A tryptophan in a loop beside a beta sheet is the most distinctive residue of this site on a DUF3168 domain-containing protein, and the binder facing it is a 94-residue minibinder. Every structure and binding effect described here is computed, not observed in an experiment.

Target: MTGDLHAWLLDRLSNDAALVADLGDPPRVFDRPPPRRALPSVYVGRIEVADWSTDDARGQAVSVVIHAYARGPGRTDIDRIVAGIESTLTDAVPATAQSTRIVLATPVAISTAYERGQAAFHATLRLRFLCAAAGA

Starting binder: MEERRRRRDADSNSLSHEEVRRLLRKIEENPEEYGDVFEFIQEAFLDYVKRVAREGEDEEERELIEYLLPVMKKAIDELNIDDSDFFDEALRRR

Co-folded model of the target and the binder:
């Protein structure tokens, strides 16, 4: 389940036309922290899995932290990228990723700050995904 | 003993209020997209209703459950699904 979701996230973020327009073509989408000069960029970070506690543990709640980075002059570029990430992921569900049904994507928290050491805006999006086995 | 031992942590399998609300809207808009996972959704909604009943519902939760029932009934009718236990379980916990 988690591997299917991770692959699906990277594919969605790399191929959504509006988001690609904001990130550049080819888009800078990473599964590790990007180099400082790789801006604008998106990084799929920490993934945390919550197990179902019942005898029918046929699903998972998966928390994903997605990072976005963009240069100024203001917040326009980072805010557009954040909105694009949120919309492309929440609008794409329900979806099937190999053997996993992604039933719901819910933004839990979004924060943005300017990081002087990086000379860039850094946004952090926490999303929660409800996943089930395909054919559940 | 309680029906089933549940392990509680920060990422329990019960849906949050916001998740129920979002999922209900998506189901109401396009119920045909959820047929293959509808039993899973029914279980998730029943877990939410049972949790709210156990912990004491507030007004927003009551209103959401009142919205949940007709949305699910319409979706079940449109999907032509056997619903024999869902409404009995959901209403019993109220």
């Amino acid at each position: 389940m988690t591997g299917d979701l991770h692959a699906w996230l990277l594919d969605r973020l790399s191929n959504d036309a509006a988001l690609v327009a904001d990130l550049g073509d080819p888009p800078r989408v990473f599964d590790r922290p990007p180099p400082r000069r790789a801006l604008p960029s998106v990084y799929v970070g920490r993934i945390e899995v919550a197990d179902w506690s019942t005898d029918d543990a046929r699903g998972q709640a998966v928390s994903v932290v997605i990072h976005a980075y963009a240069r100024g002059p203001g917040r326009t570029d980072i805010d557009r990228i954040v909105a694009g990430i949120e919309s492309t992921l929440t609008d794409a569900v329900p979806a099937t990723a190999q053997s996993t049904r992604i039933v719901l994507a819910t933004p839990v928290a979004i924060s943005t700050a300017y990081e002087r050491g990086q000379a860039a805006f850094h946004a952090t999006l926490r999303l929660r995904f409800l996943c089930a086995a395909a054919g559940a | 003993m309680e029906e089933r031992r549940r392990r509680r942590d920060a990422d329990s399998n019960s849906l949050s209020h916001e998740e129920v609300r979002r999922l209900l809207r998506k189901i109401e808009e396009n119920p045909e997209e959820y047929g293959d996972v509808f039993e899973f959704i029914q279980e998730a909604f029943l877990d939410y209703v049972k949790r709210v009943a156990r912990e004491g519902e507030d007004e927003e939760e009551r209103e959401l459950i009142e919205y949940l029932l007709p949305v699910m009934k319409k979706a079940i009718d449109e999907l032509n699904i056997d619903d024999s236990d869902f409404f009995d379980e959901a209403l019993r916990r109220r």

That tryptophan is the target's Trp52. At the start, the binder's helix 4 lies against it, while helix 2 crosses the target's Val103, Leu104 and Thr106, and helix 3 and the following loop meet Pro94 and Arg101. Each step edits the best binder so far, called the parent.

Does the binder attach better after A44H?

Result: Yes, it is predicted to attach better. Ala44, in helix 4, has no lasting contact with the target. Histidine reaches the target's Trp52 and Thr54 and hydrogen bonds to Trp52, including its backbone. A longer, polar side chain seems to suit this loop, and the edit is carried forward.

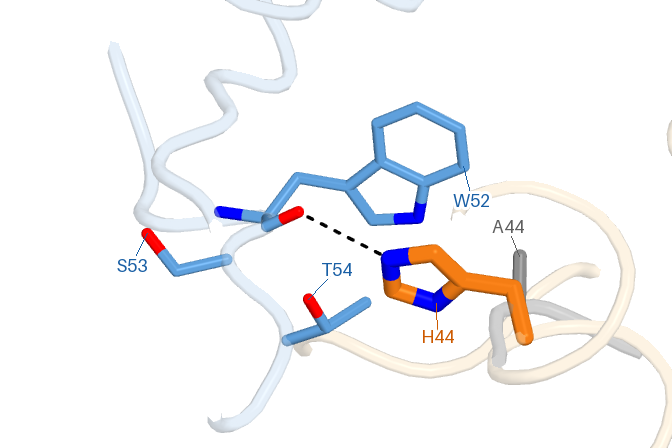
A44H beside the target's Trp52, Ser53 and Thr54, with the old side chain gray, the new one orange and target residues blue. Each close-up shows one of several predicted models, with close polar atoms joined by dashes; the text follows the consensus of the predictions, so the two can differ.

Would L23W, V37Y and F40Y together make a stronger or a weaker candidate?

Result: Much weaker, the prediction suggests. In the parent, Leu23 rests on the target's Val103 and Leu104, Val37 on Arg101, and Phe40 on Trp52 and its surroundings. The variant cannot be placed reliably on the target. Every edit adds bulk, so crowding is plausible, but none can be singled out.

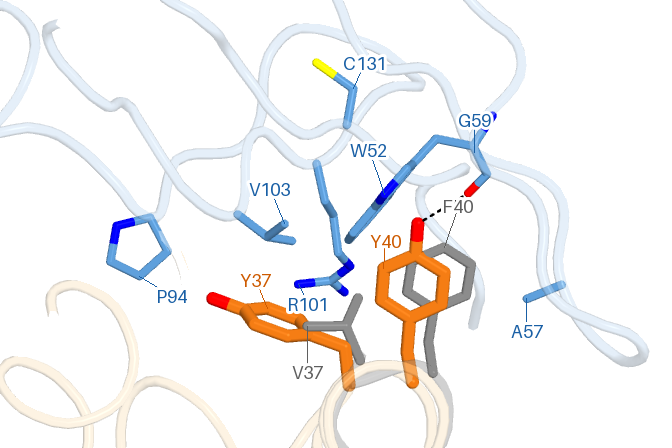
F40Y and V37Y near the target's Trp52, Ala57, Arg101 and Val103.

Is H44F harmful or helpful?

Result: Very harmful to predicted binding. Phenylalanine still touches the target's Trp52, but its ring cannot make histidine's hydrogen bonds. The Thr54 contact goes too, the binder shifts, and its Leu23 leaves the target's Val103. Position 44 appears to need polar atoms more than a ring, so histidine stays.

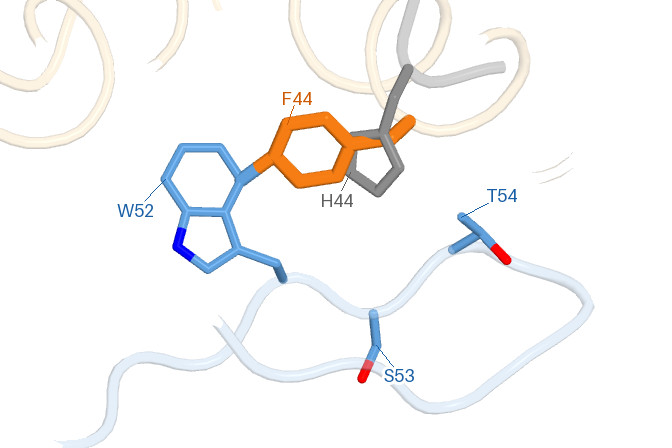
H44F with the target's Trp52, Ser53 and Thr54.

Do S12P, L15M and F40M improve attachment?

Result: Yes, modelled attachment improves. In the loop before helix 2, Pro12 keeps serine's backbone hydrogen bond to the target's Arg128 and adds contact with Ala50. Met15 touches Leu130 as well as Trp52, and the binder's Ser14 gains a backbone bond to Arg128. In helix 4, Met40 covers less than phenylalanine but retains Trp52, Ala57 and Ala132. A better seated loop may explain the gain, though the edits are not tested separately. All three enter the parent.

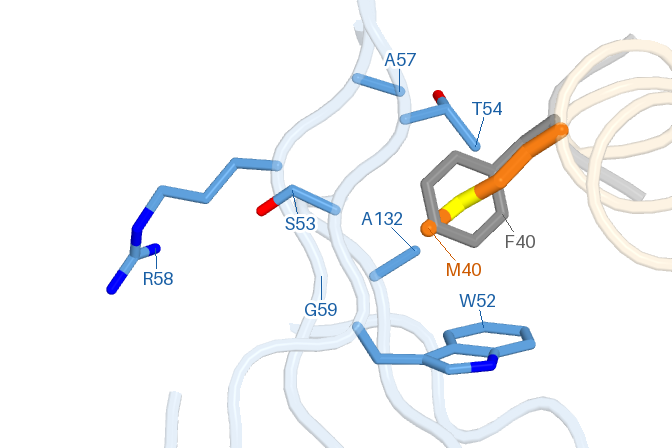
F40M among the target's Trp52, Thr54, Ala57 and Ala132.

Is a variant with E18D, L23S and I41A a stronger or a weaker prospect?

Result: Far weaker, by prediction. Glu18 and Ile41 only graze the target to begin with, whereas Leu23 sits against its Val103 and Leu104. Serine merely brushes Leu104, and several contacts with Arg101 also disappear. Losing leucine's hydrophobic cover is a likely cause, although all three side chains shrink at once.

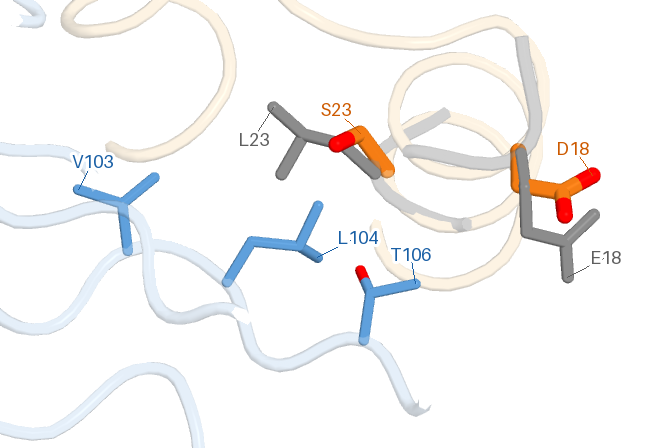
L23S and E18D opposite the target's Val103, Leu104 and Thr106.

Do E19F, E33R and D36M hurt or help?

Result: They are predicted to hurt badly. The parent's Glu19 forms a salt bridge with the target's Arg128, Asp36 forms one with Arg101, and Glu33 bonds to Arg101 through its backbone. No dependable binding arrangement emerges for the variant. Removing these acids and adding an arginine probably suits an arginine-bearing surface poorly.

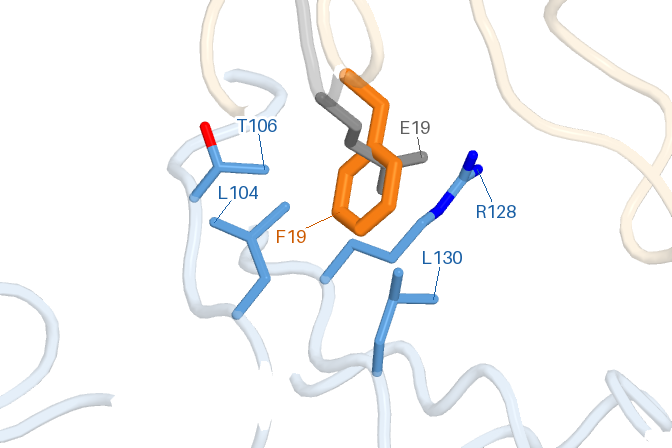
E19F by the target's Leu104, Thr106, Arg128 and Leu130.

Does K26N give better attachment?

Result: No, it is expected to be about as before. Lys26, in helix 2, hydrogen bonds to the backbone of the target's Thr90 and Val93 and leans on Leu104. The shorter asparagine loses those bonds and only skims Leu104. They may be worth little because they compete with water, or a new contact between the binder's Tyr34 and the target's Val103 may compensate. The parent keeps lysine.

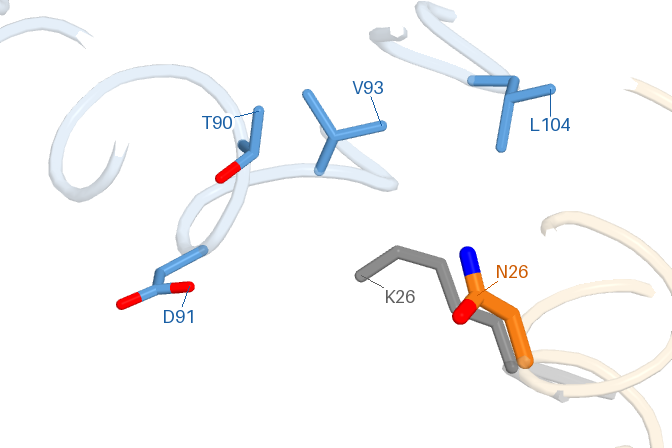
K26N near the target's Thr90, Val93 and Leu104.

Would N13Q, E39K and M40Q strengthen or weaken the candidate?

Result: Neither; it seems equivalent in the model. Gln13 loses asparagine's hydrogen bond to the backbone of the target's Asp51. Lys39 turns a like-charge pairing with Asp56 into a salt bridge. Gln40 gives up Ala132 but bonds to the backbone of Trp52 and Arg58. Gains and losses may cancel, and none of the edits is kept.

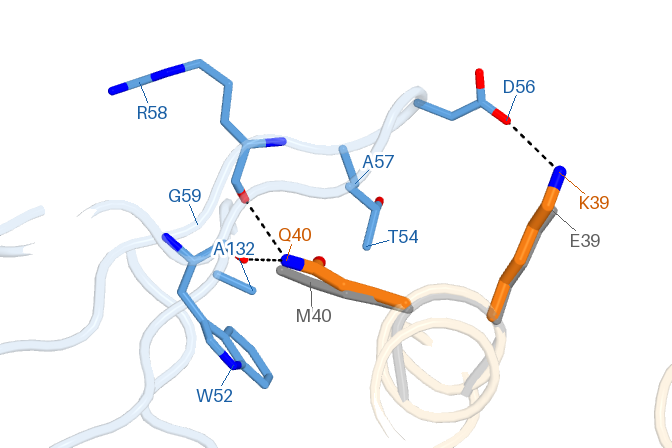
M40Q and E39K beside the target's Trp52, Asp56, Ala57 and Arg58.

Are N13R, E19L and M40F harmful or helpful?

Result: Severely harmful, according to the prediction. The binder finds no convincing position on the target. Phe40 is present in earlier parents, which makes it a less likely culprit. Suspicion falls instead on replacing Asn13, which bonds to the target's Asp51, and Glu19, since leucine cannot pair with the charge of Arg128.

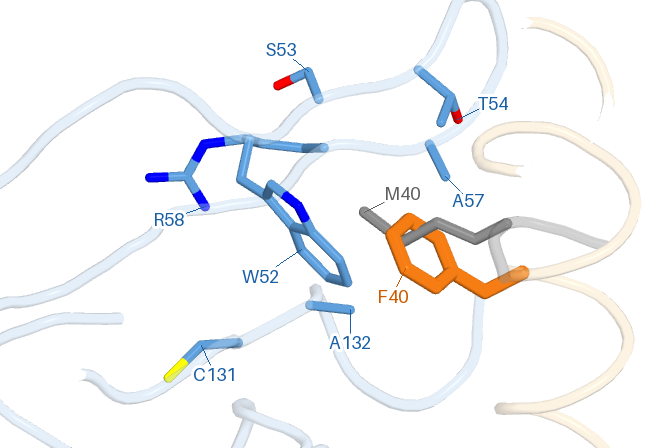
M40F near the target's Trp52, Ala57 and Ala132, with the variant laid onto the parent's pose.

Does the binder hold on better after E33L?

Result: No, the computed outcome is much the same. Like glutamate, leucine at this helix 3 position rests against the target's Pro94 and makes a backbone hydrogen bond to Arg101. Neither interaction needs an acidic group, which likely explains the tolerance. Glu33 stays.

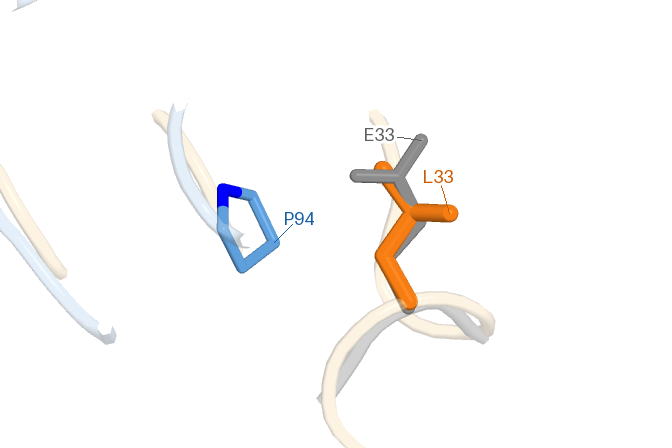
E33L next to the target's Pro94.

Would E39G make a stronger or a weaker binder?

Result: Neither; predicted binding is comparable. Glu39, in helix 4, sits close to the target's similarly charged Asp56, and glycine removes that encounter without adding a contact. The repulsion may be mild, or its relief offset by glycine's poor fit in helices. The edit is not adopted.

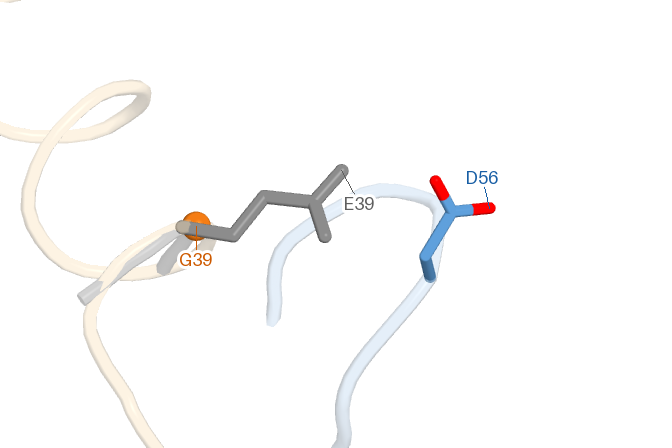
E39G opposite the target's Asp56.

Is the combination of D11T, N13L and M40L a hindrance or a help?

Result: A major hindrance in the model. Thr11 loses aspartate's faint touch on the target's Arg128, Leu13 loses the hydrogen bond to Asp51, and the binder's Pro12 no longer bonds to Arg128. Leu40 keeps Trp52 but drops Ala57 and Ala132. The loop and helix 4 both seem to loosen, and their shares of the damage cannot be separated.

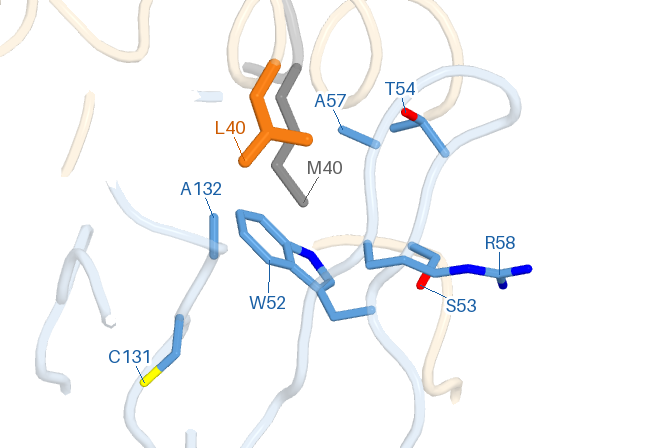
M40L with the target's Trp52, Ala57 and Ala132.

Is attachment any better with H44Q?

Result: No, it is predicted to stay about level. Glutamine reproduces histidine's hydrogen bonds to the target's Trp52 and its contacts with Trp52 and Thr54. An amide can stand in where phenylalanine cannot, which supports the idea that hydrogen bonding is what counts here. The parent retains His44.

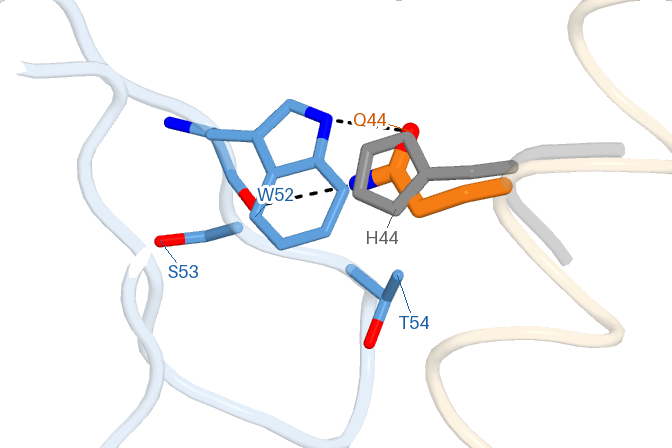
H44Q alongside the target's Trp52, Ser53 and Thr54.

Would D11Y, K26E and D36N yield a stronger or a weaker candidate?

Result: A much weaker one, computationally. Tyr11 makes no lasting contact, Glu26 loses lysine's bonds to the target's Thr90 and Val93, and Asn36 gives up the salt bridge with Arg101, though the binder's Glu33 picks one up. The binder's Asn13 also releases the target's Asp51. Since K26N loses the same lysine bonds harmlessly, the cause more likely lies in the new negative charge at 26 or in the other edits.

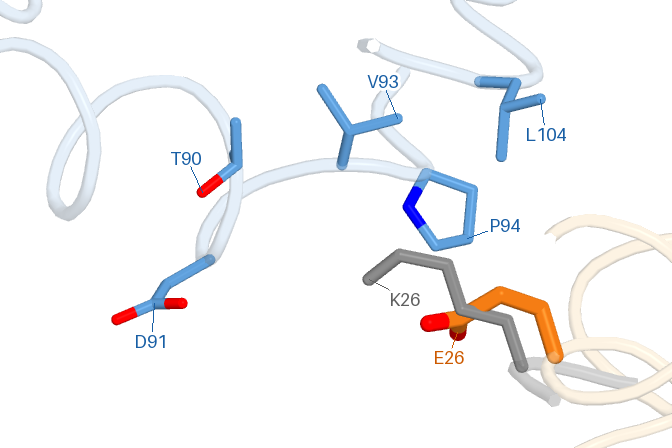
K26E near the target's Thr90, Val93, Pro94 and Leu104.

Are E19F, L23D and D36E damaging or beneficial?

Result: Highly damaging to expected binding. The binder adopts a different pose. Phe19 has no bridge to the target's Arg128 and lies against Glu86 and Pro107 instead. Asp23 keeps Leu104 but loses Val103, and Glu36, though still acidic, leaves Arg101 and just brushes Ala57. Losing a charge pair while putting an acid on a hydrophobic patch may be what displaces the binder.

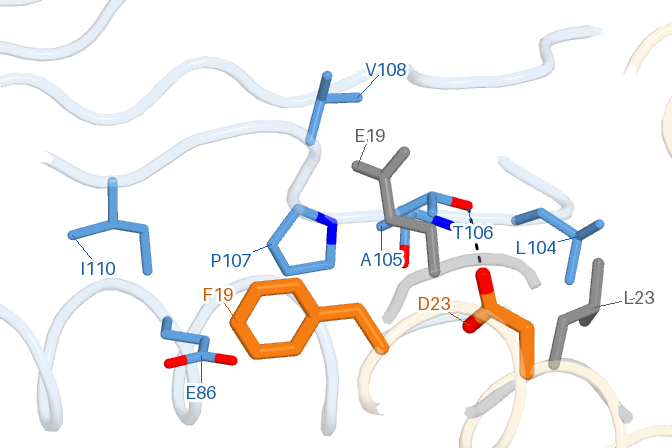
E19F and L23D with the target's Glu86, Leu104 and Pro107, the old binder laid onto the new pose.

Does E43K make the binder attach better?

Result: No, modelled attachment is essentially unchanged. Glu43, in helix 4, touches the target's Thr54 and sits near the like charge of Asp56. Lysine keeps Thr54 and forms salt bridges with Asp55 and Asp56. As at position 39, easing the charge mismatch brings no clear reward, perhaps because water screens this loop. Glu43 remains.

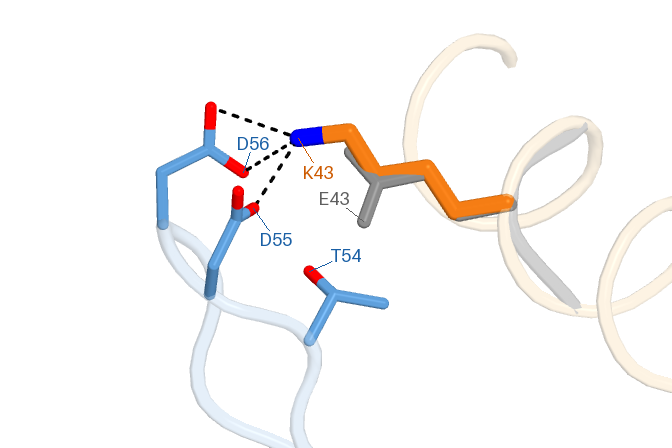
E43K facing the target's Thr54, Asp55 and Asp56.

Would the E19V variant be a stronger or a weaker candidate?

Result: Far weaker, the model indicates. Valine still touches the target's Leu104 and Thr106, but Leu130 and the Arg128 salt bridge are lost, and the binder takes a different pose. This single edit isolates a position also changed in the phenylalanine and leucine variants. Glutamate appears to hold helix 2 in place with both its reach and its charge, and it stays.

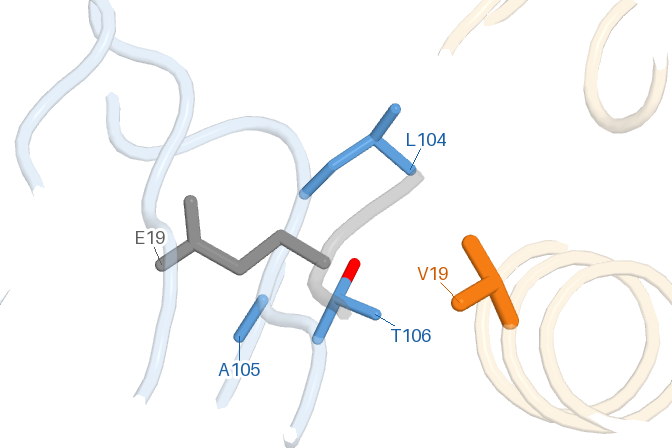
E19V by the target's Leu104, Ala105 and Thr106, the old binder laid onto the new pose.

The best design carries A44H, S12P, L15M and F40M. It is predicted to bind far better than the start, with a confidently modelled interface.

Final binder: MEERRRRRDADPNSMSHEEVRRLLRKIEENPEEYGDVFEMIQEHFLDYVKRVAREGEDEEERELIEYLLPVMKKAIDELNIDDSDFFDEALRRR

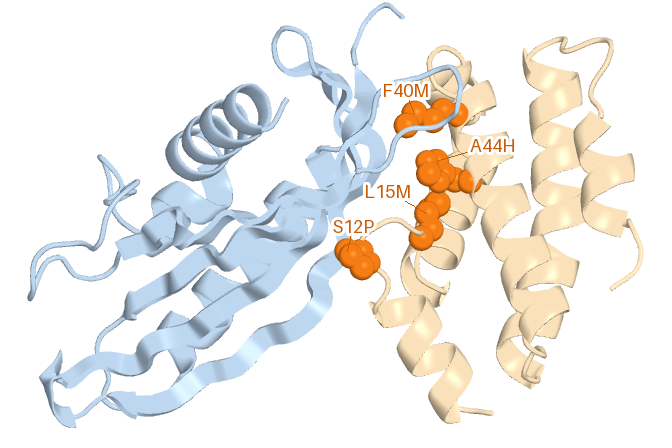
The final complex, with the target pale blue, the binder pale orange and side chains that differ from the start as orange spheres.

For this target, the predictions most clearly favor two binder features, each isolated by single edits: a glutamate at 19 to pair with the target's Arg128, and a histidine or glutamine at 44 to hydrogen bond with Trp52.

With less certainty, because the evidence comes from combined edits, they favor leucine at 23 over the target's Val103 and Leu104, and aspartate at 36 beside Arg101. They also favor a binder loop of Pro12, Asn13, Ser14 and Met15 that bonds to Asp51 and Arg128 and covers Trp52 and Leu130. At 40, a flexible methionine fits against Trp52, and glutamine may also serve.

Positions 26, 33, 39 and 43 each tolerate a substitution, and extra salt bridges to the target's Asp55 and Asp56 bring no predicted gain. The changes to avoid are hydrophobic replacements at 19, phenylalanine at 44 and, more tentatively, very bulky, small polar or acidic residues at 23.